# Substitutions in a minibinder against a DUF5675 domain-containing protein

The target is a DUF5675 domain-containing protein from Algoriphagus, possibly represented here by a single domain.

Target sequence: MKVILDREYWPTSTHGTITINDKVICHTLESPVIPGCPKESCLPEGSYILVKEDQMPFLTLQKTNRGPFLGVICPQGQFRVDLPQTILPIHSIKSEGQGTNPQKAFSRLIQALGKAKSAQETFRLEIRSCPDKALNLACCEKIAWMD

The starting design is a helical minibinder of 71 residues.

Starting sequence: SPVDEMNEEAEEIKELIRKGELKKAAKVIKKGLKELERLAKKAKGEEKTDFYRLINLYNLLLWAAEEKMNQ

The predicted pose of the binder on its target:
């Protein structure tokens, strides 16, 4: 199973698309890259272990087996923490930094990862920059409104 | 280390949630959040970041427990 998050970086947010075996599953919102402030930015690109735990309404990210919590995929974007390591799944994009139906998107992602056969299942997640496969906000330009 | 101890507690909290001991899980989480806030205030560098990550995880676990209580 090949799980990929393809990202596009914007001034106020990071947009993305999750694919599983080349099938688009959902889109994502994350914190922007803030130059000089890596702790306030979205997670670095690279390979992660995505952990699906039975009966948990979120997915966690780690670098190694039994490693510390690094981030989360969660349909609840209202968690206020000082660490911007939350990936919000979304069904569709509305504008830069805003999307819809996070619970529907999360449910689709959980379903696509498959049935839980044990208390915990792990998957390799690759996070990379690929604007062509992300939301590509430039293609969502509004029509000129005068004349 | 205190970071490792809180990570081990997080695993115990997950087991409580799986067993349906949701009120007990919520009490352990709230107590742990108070301890984490105290530890994070005094910590510096990467250890402070680790405590903030744990605070985020504990808040997620609390939300998960409360969600299951409300069905």

The site on the target includes a loop running from E53 to F58, another from R66 to F69, strand residues such as V72 and C74, and the stretch from L83 to T86. The binder faces it with helices 1 and 3.

All structures and binding effects here are computed rather than measured, and may be mistaken. Each variant is built on the running best, initially the starting design, and compared with it. Substitutions are always in the binder.

## N59S and L61W

On binder helix 3, N59 packs against target F79 and L61 against target F58. Together, N59S and L61W are predicted to reduce affinity sharply. No reliable bound arrangement emerges. Tryptophan may be too bulky beside F58, but the pair cannot separate the two effects.

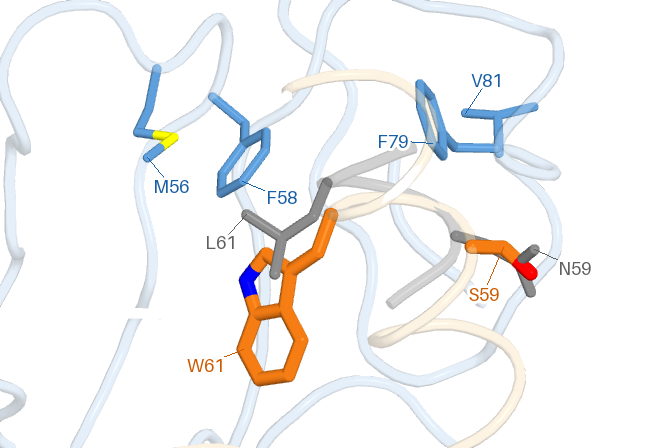
N59S and L61W near target F58 and F79, with old side chains gray, new ones orange and target residues blue. Only one of the repeated predictions is pictured each time, with dashes for its possible hydrogen bonds; some don't hold up in repeat predictions, and the text doesn't count them.

## L57Y and L60I

Also on helix 3, L57 touches target F69, while L60 lies against target F58, V72, C74 and F79. In complex with the target, the variant with L57Y and L60I is predicted to bind more favorably than the running best.

Y57 reaches both F58 and F69, I60 keeps the leucine's partners except F79, and binder K14 gains contact with target M56. An aromatic ring plausibly suits the two phenylalanines, though neither substitution can be credited alone. Both are carried forward.

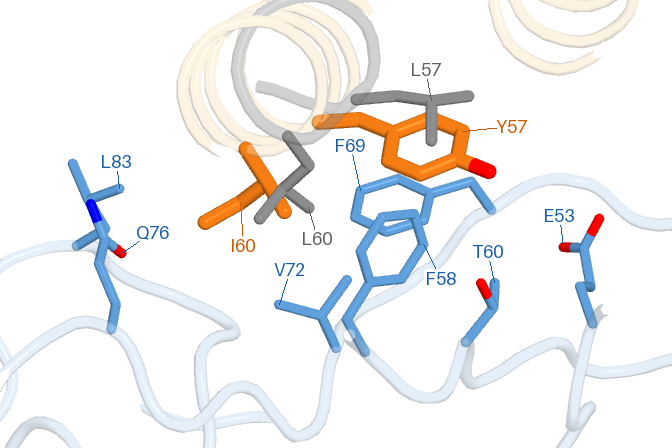
L57Y and L60I among target F58, F69 and V72.

## K14I

K14, on binder helix 1, packs against target E53 and M56 and forms a salt bridge with E53. Consider K14I, which is predicted to worsen binding greatly.

Isoleucine touches both residues but cannot pair with a charge. Binder R53 also leaves target F69, and binder K68 loses its hydrogen bond to target Q55. The acidic E53 probably needs a positive partner here.

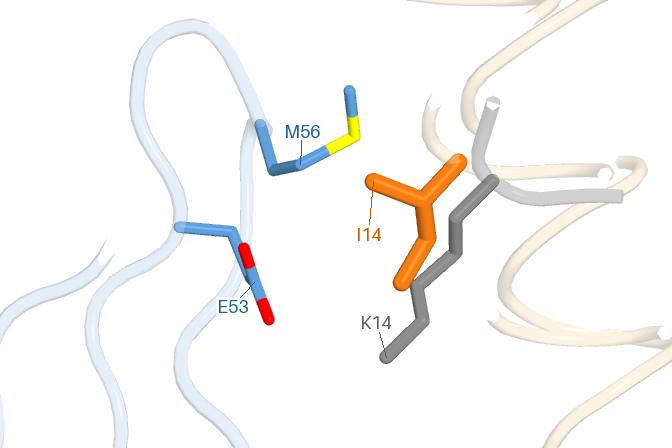
K14I beside target E53 and M56.

## A64Q

A64, on helix 3, rests against target P57 and F58. The A64Q variant performs far worse than the running best in the predictions, and no trustworthy complex is obtained. A compact methyl group likely suits this close, nonpolar contact better than a long polar side chain.

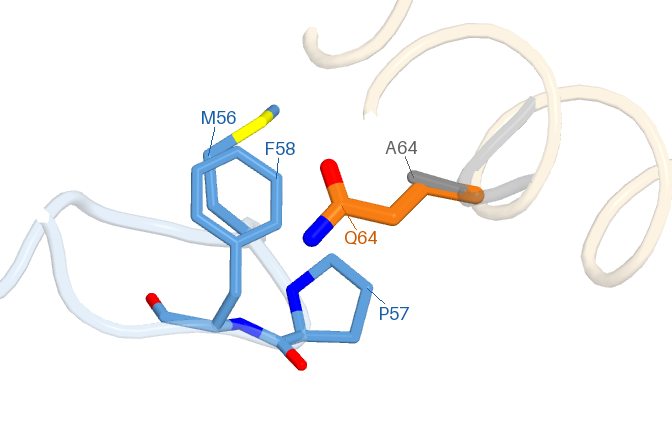
A64Q, laid onto the earlier design's pose, near target P57 and F58.

## N56I and W63L

On helix 3, N56 hydrogen-bonds to target Q85, and W63 covers target P57, C74, P75 and Q76. Combining N56I with W63L is predicted to cause a large drop in affinity.

I56 packs against target F69, L83 and Q85 without the hydrogen bond, while L63 only grazes Q76. Binder E67 gains a hydrogen bond to Q76, but this apparently cannot offset losing the amide, the broad indole ring, or both.

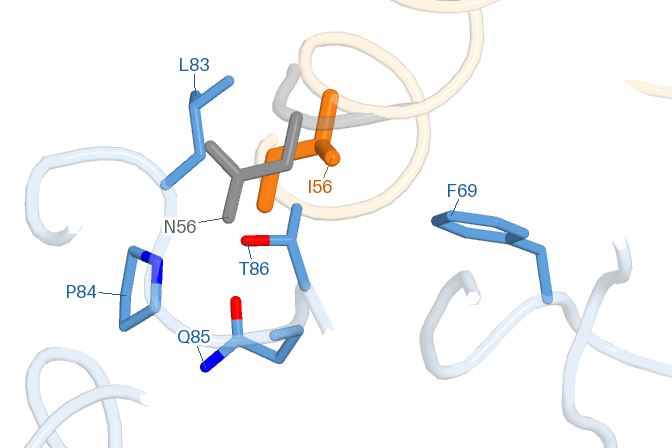
N56I near target F69, L83 and Q85.

## R53I and K68E

On helix 3, R53 lies against target F69 and L70, and K68 hydrogen-bonds to target Q55. The variant with R53I and K68E is computed to bind less favorably than the running best.

I53 keeps F69 and trades L70 for target Q85, while E68 finds no lasting partner. The cost may come from losing arginine's reach or lysine's hydrogen bond.

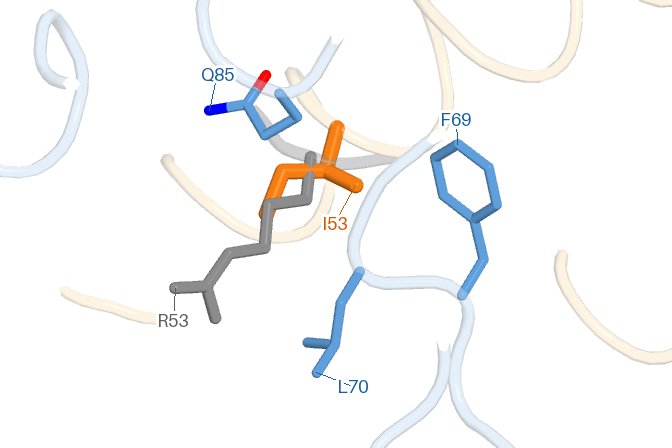
R53I near target F69, L70 and Q85.

## R53L and W63Q

Binder R53 again starts against target F69 and L70, and binder W63 across target P57 and C74 to Q76. Taken together, R53L and W63Q are expected to worsen binding greatly.

L53 touches target F69 and Q85, and Q63 touches target Q76 and F79. Binder E67 gains a hydrogen bond to Q76, while binder A64 loses target F58. Both replacements of W63 give up P57, C74 and P75, suggesting that the ring's breadth matters, although neither is isolated.

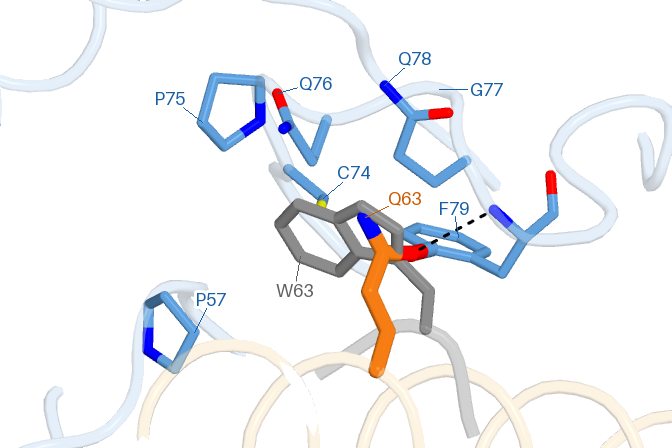
W63Q near target P57, C74, Q76 and F79.

## A64E

A64E puts a carboxylate where the binder's alanine meets target P57 and F58. Against the target, this variant is predicted to perform far worse than the running best. The model cannot place it with confidence. Pressing a charge against nonpolar rings probably costs hydration with nothing in return.

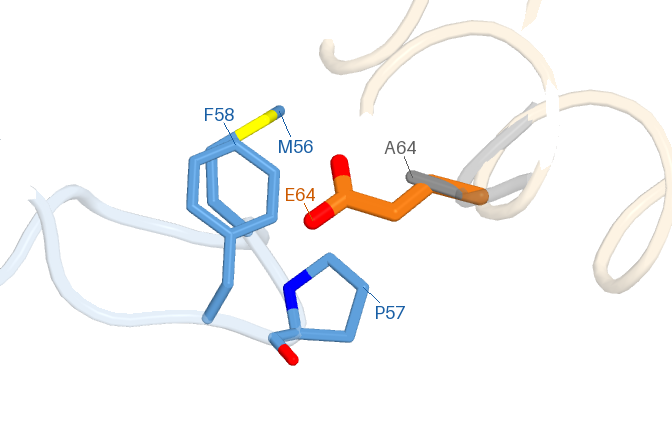
A64E, laid onto the earlier design's pose, near target P57 and F58.

## Y52E and I60P

On helix 3, Y52 packs against target K39, and I60 against target F58, V72 and C74. Y52E with I60P is predicted to be strongly affinity-reducing.

E52 hardly reaches K39 despite their opposite charges, and P60 touches only target F58 and F79. Proline lacks a backbone amide hydrogen and may distort the helix, though the lost tyrosine could also contribute.

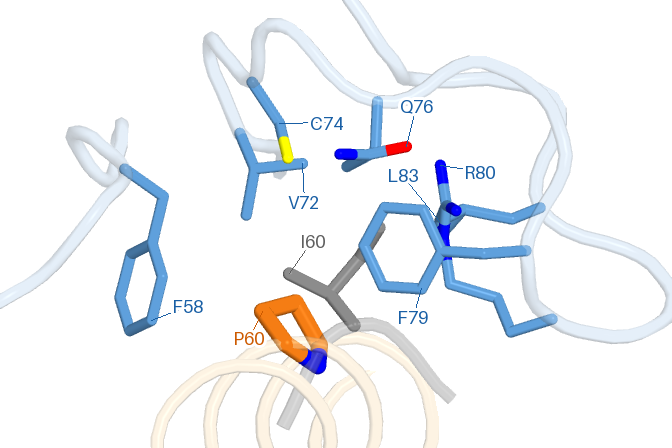
I60P near target F58, V72, C74 and F79.

## I17W and R18L

On helix 1, I17 touches target M56, while R18 forms a salt bridge with target E53 and a hydrogen bond to the backbone of target D54. The variant with I17W and R18L is modelled as binding less favorably than the running best.

W17 spreads over target Q55, M56 and P57, but L18 merely brushes E53 and M56. The wider packing may fail to repay the lost polar bonds.

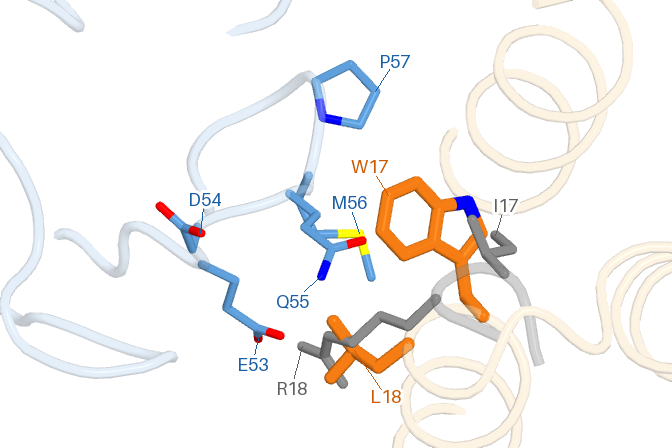
I17W and R18L along the target loop from E53 to P57.

## A64Y

Consider A64Y, which replaces the binder's methyl group against target P57 and F58 with an aromatic ring. It is predicted to worsen binding.

Y64 packs against target M56 and P57 and hydrogen-bonds to the backbone of target Q55. However, binder W63 loses target C74 and P75, and binder K68 loses its bond to Q55. A large residue can evidently be accommodated, but seemingly at its neighbors' expense.

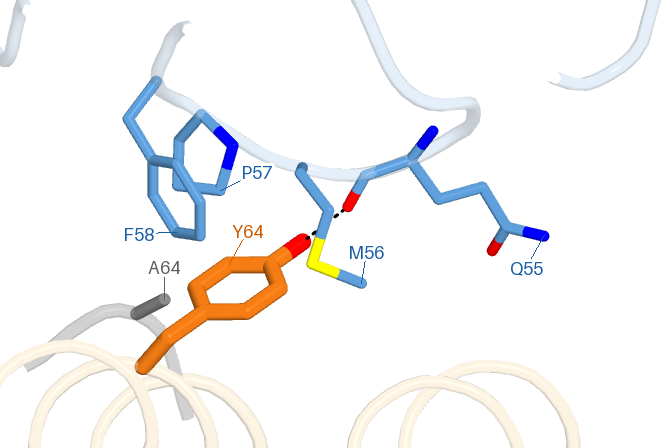
A64Y near target Q55, M56, P57 and F58.

## I17S and N56L

Binder I17 packs against target M56, and binder N56 hydrogen-bonds to target Q85. The variant with I17S and N56L performs far worse than the running best in the predictions.

S17 makes only glancing contact with M56. L56 packs against target F69 and L83, and binder W63 gains target F79. Nonpolar packing again replaces the bond to Q85, which may be a poor trade, though the shortened residue 17 could be responsible too.

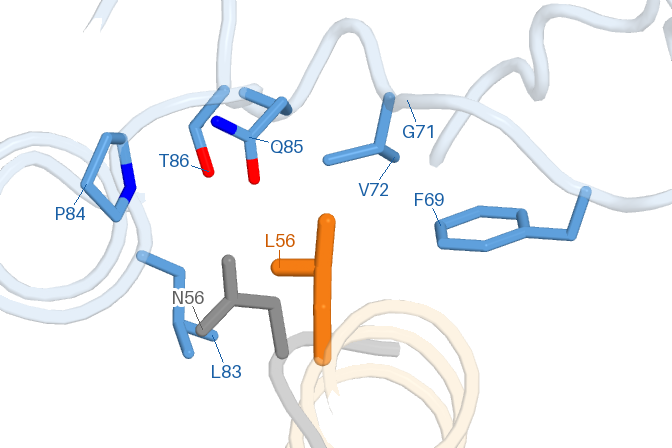
N56L near target F69, L83 and Q85.

## L61W

Binder L61, which touches target F58, now becomes tryptophan on its own. This is predicted to be a strongly affinity-reducing change, and no dependable bound structure results. The indole is probably too large for this position. L61W could therefore account for the earlier result with N59S, leaving the serine's effect unknown.

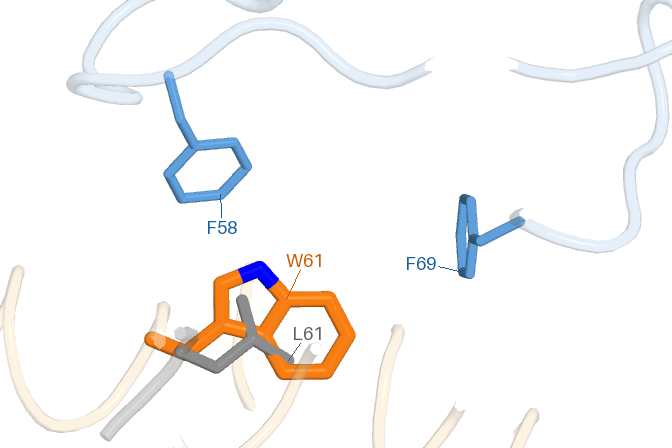
L61W near target F58 and F69.

## I60V

I60V removes one carbon from the binder side chain lying against target F58, V72 and C74. The variant is predicted to bind about as favorably as the running best.

Valine keeps F58 and V72 but loses C74, suggesting that this last contact is dispensable for a branched nonpolar residue here. The running best retains isoleucine.

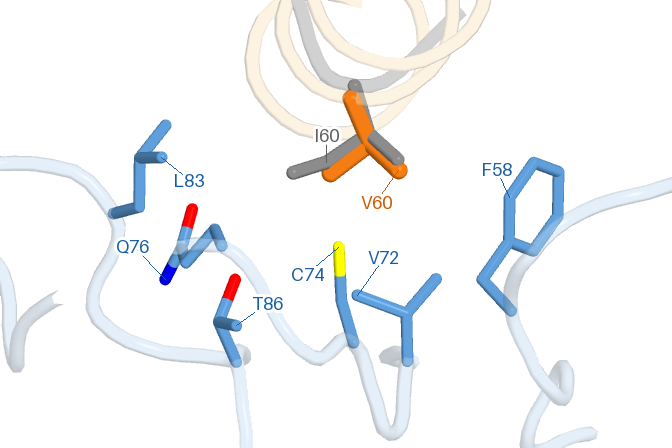
I60V near target F58, V72 and C74.

## I60K and A64L

Binder I60 meets target F58, V72 and C74, and one helical turn away A64 meets target P57 and F58. Together, I60K and A64L are expected to worsen binding greatly. No convincing bound arrangement is found. Lysine brings charge to a nonpolar patch and leucine adds bulk, and either might disrupt the fit.

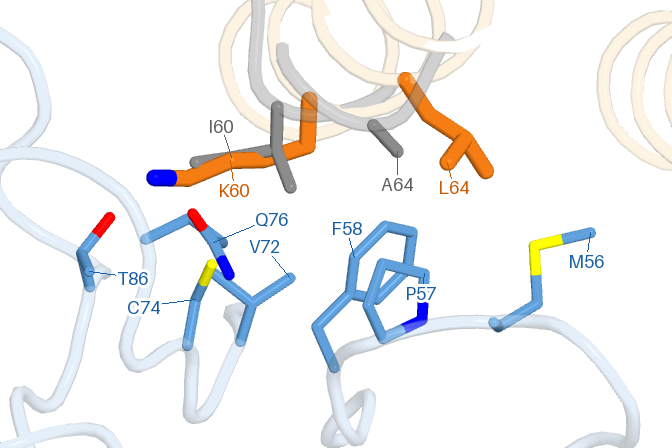
I60K and A64L near target P57, F58, V72 and C74.

## R18W and I60Y

Binder R18 bonds to target E53 and the D54 backbone, while binder I60 sits on target F58, V72 and C74. The variant with R18W and I60Y is predicted to perform far worse than the running best.

W18 gives up both bonds and touches target A119. Y60 adds target F79, L83 and T86, hydrogen-bonding to T86. Other contacts shift, with binder L61 losing F58 and binder W63 gaining it. The lost salt bridge, crowding around the tyrosine, or both may outweigh the added packing.

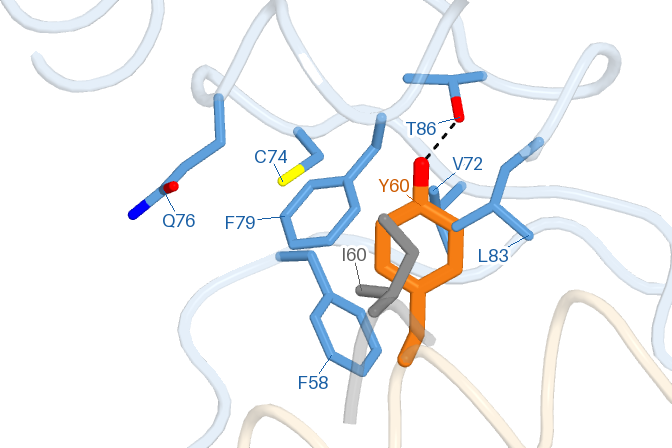
I60Y among target F58, V72, C74, F79, L83 and T86.

## N59K

In the running best, N59 on helix 3 has no persistent target contact. For the binder in complex with the target, N59K is predicted to be an affinity-enhancing change.

K59 packs against target L83, plausibly using its hydrocarbon stem while its charge stays in water. Binder E11 also no longer sits near the like-charged target E53, which may help. Binder R53 loses target F69 and binder A64 loses target F58, yet the balance is favorable, and N59K is carried forward.

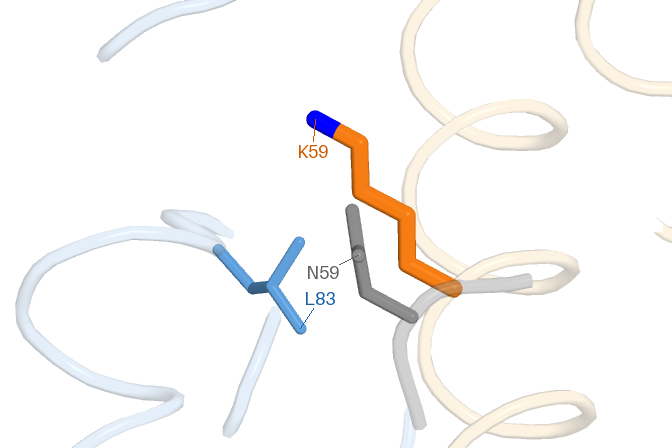
N59K beside target L83.

## A64S and E67F

On helix 3, A64 now touches only target P57, and E67 has no stable partner. In complex with the target, the variant with A64S and E67F is predicted to bind less favorably than the running best.

Both new residues pack against P57. Binder K68 gains a hydrogen bond to the target Q55 backbone, while binder R53 loses target Q85. These contacts do not clearly explain the decline, although serine's hydroxyl may suit P57 poorly.

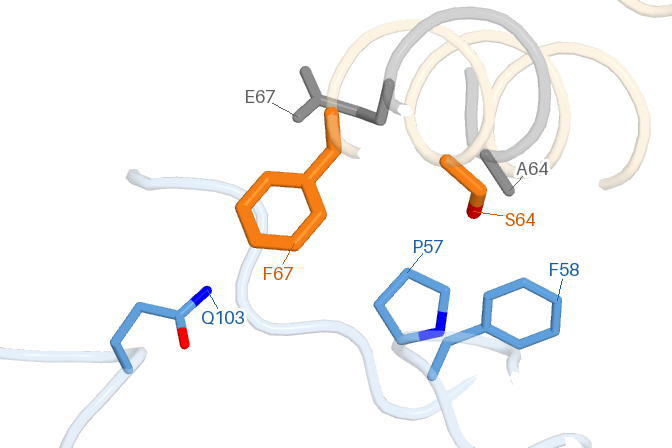
A64S and E67F near target P57 and F58.

## D50Y

D50, on binder helix 3, makes no sustained contact with the target. Consider D50Y, which is predicted to worsen binding.

Y50 reaches target P68, binder R53 regains target F69, and binder A64 regains target F58, but binder Y57 loses target V72. Disturbed packing around Y57 could be responsible, though the contacts leave the cause uncertain.

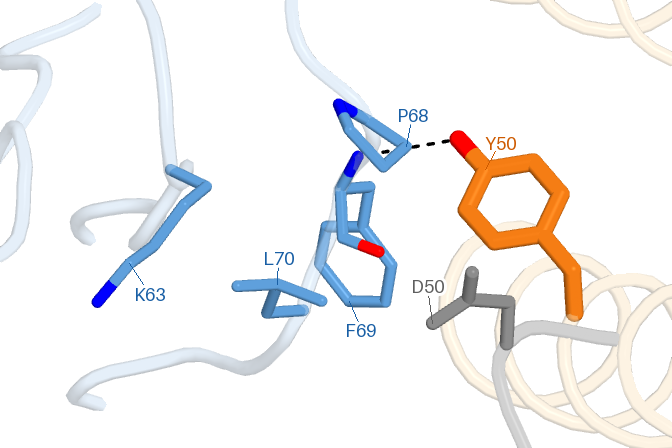
D50Y near target P68 and F69.

## The final design

The best design overall carries L57Y, N59K and L60I. It is predicted to bind far better than the starting design, with a confidently modelled interface.

Final sequence: SPVDEMNEEAEEIKELIRKGELKKAAKVIKKGLKELERLAKKAKGEEKTDFYRLINYYKILLWAAEEKMNQ

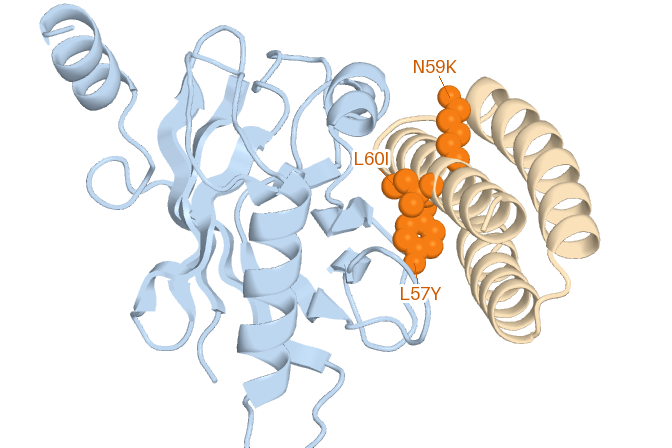
The final complex, with the target pale blue, the binder pale orange and the side chains that differ from the start as orange spheres.

## What this target wants from a binder

The predictions favor a closely fitted nonpolar center on helix 3. Binder Y57 packs against target F58, F69 and V72 and, in the final model, hydrogen-bonds to target E53 and T60. Binder position 60 suits isoleucine or valine against F58 and V72. Leucine at 61 and alanine at 64 complete the fit against target F58 and P57.

Around this center, the predictions favor positive charge at binder position 14 for target E53, and lysine at 59 against target L83. Evidence from paired substitutions, which is less certain, supports keeping binder R18 for target E53, I17 for M56, R53 for L70, N56 for Q85, and the broad ring of W63 over P57, C74 and Q76.

The modelled results argue against tryptophan at binder position 61, against larger or charged residues at 64, and probably against proline, lysine or tyrosine at 60. They also discourage trading salt bridges and hydrogen bonds for nonpolar contact, or adding an aromatic ring, as at position 50, where it gains new contacts while an existing one is lost.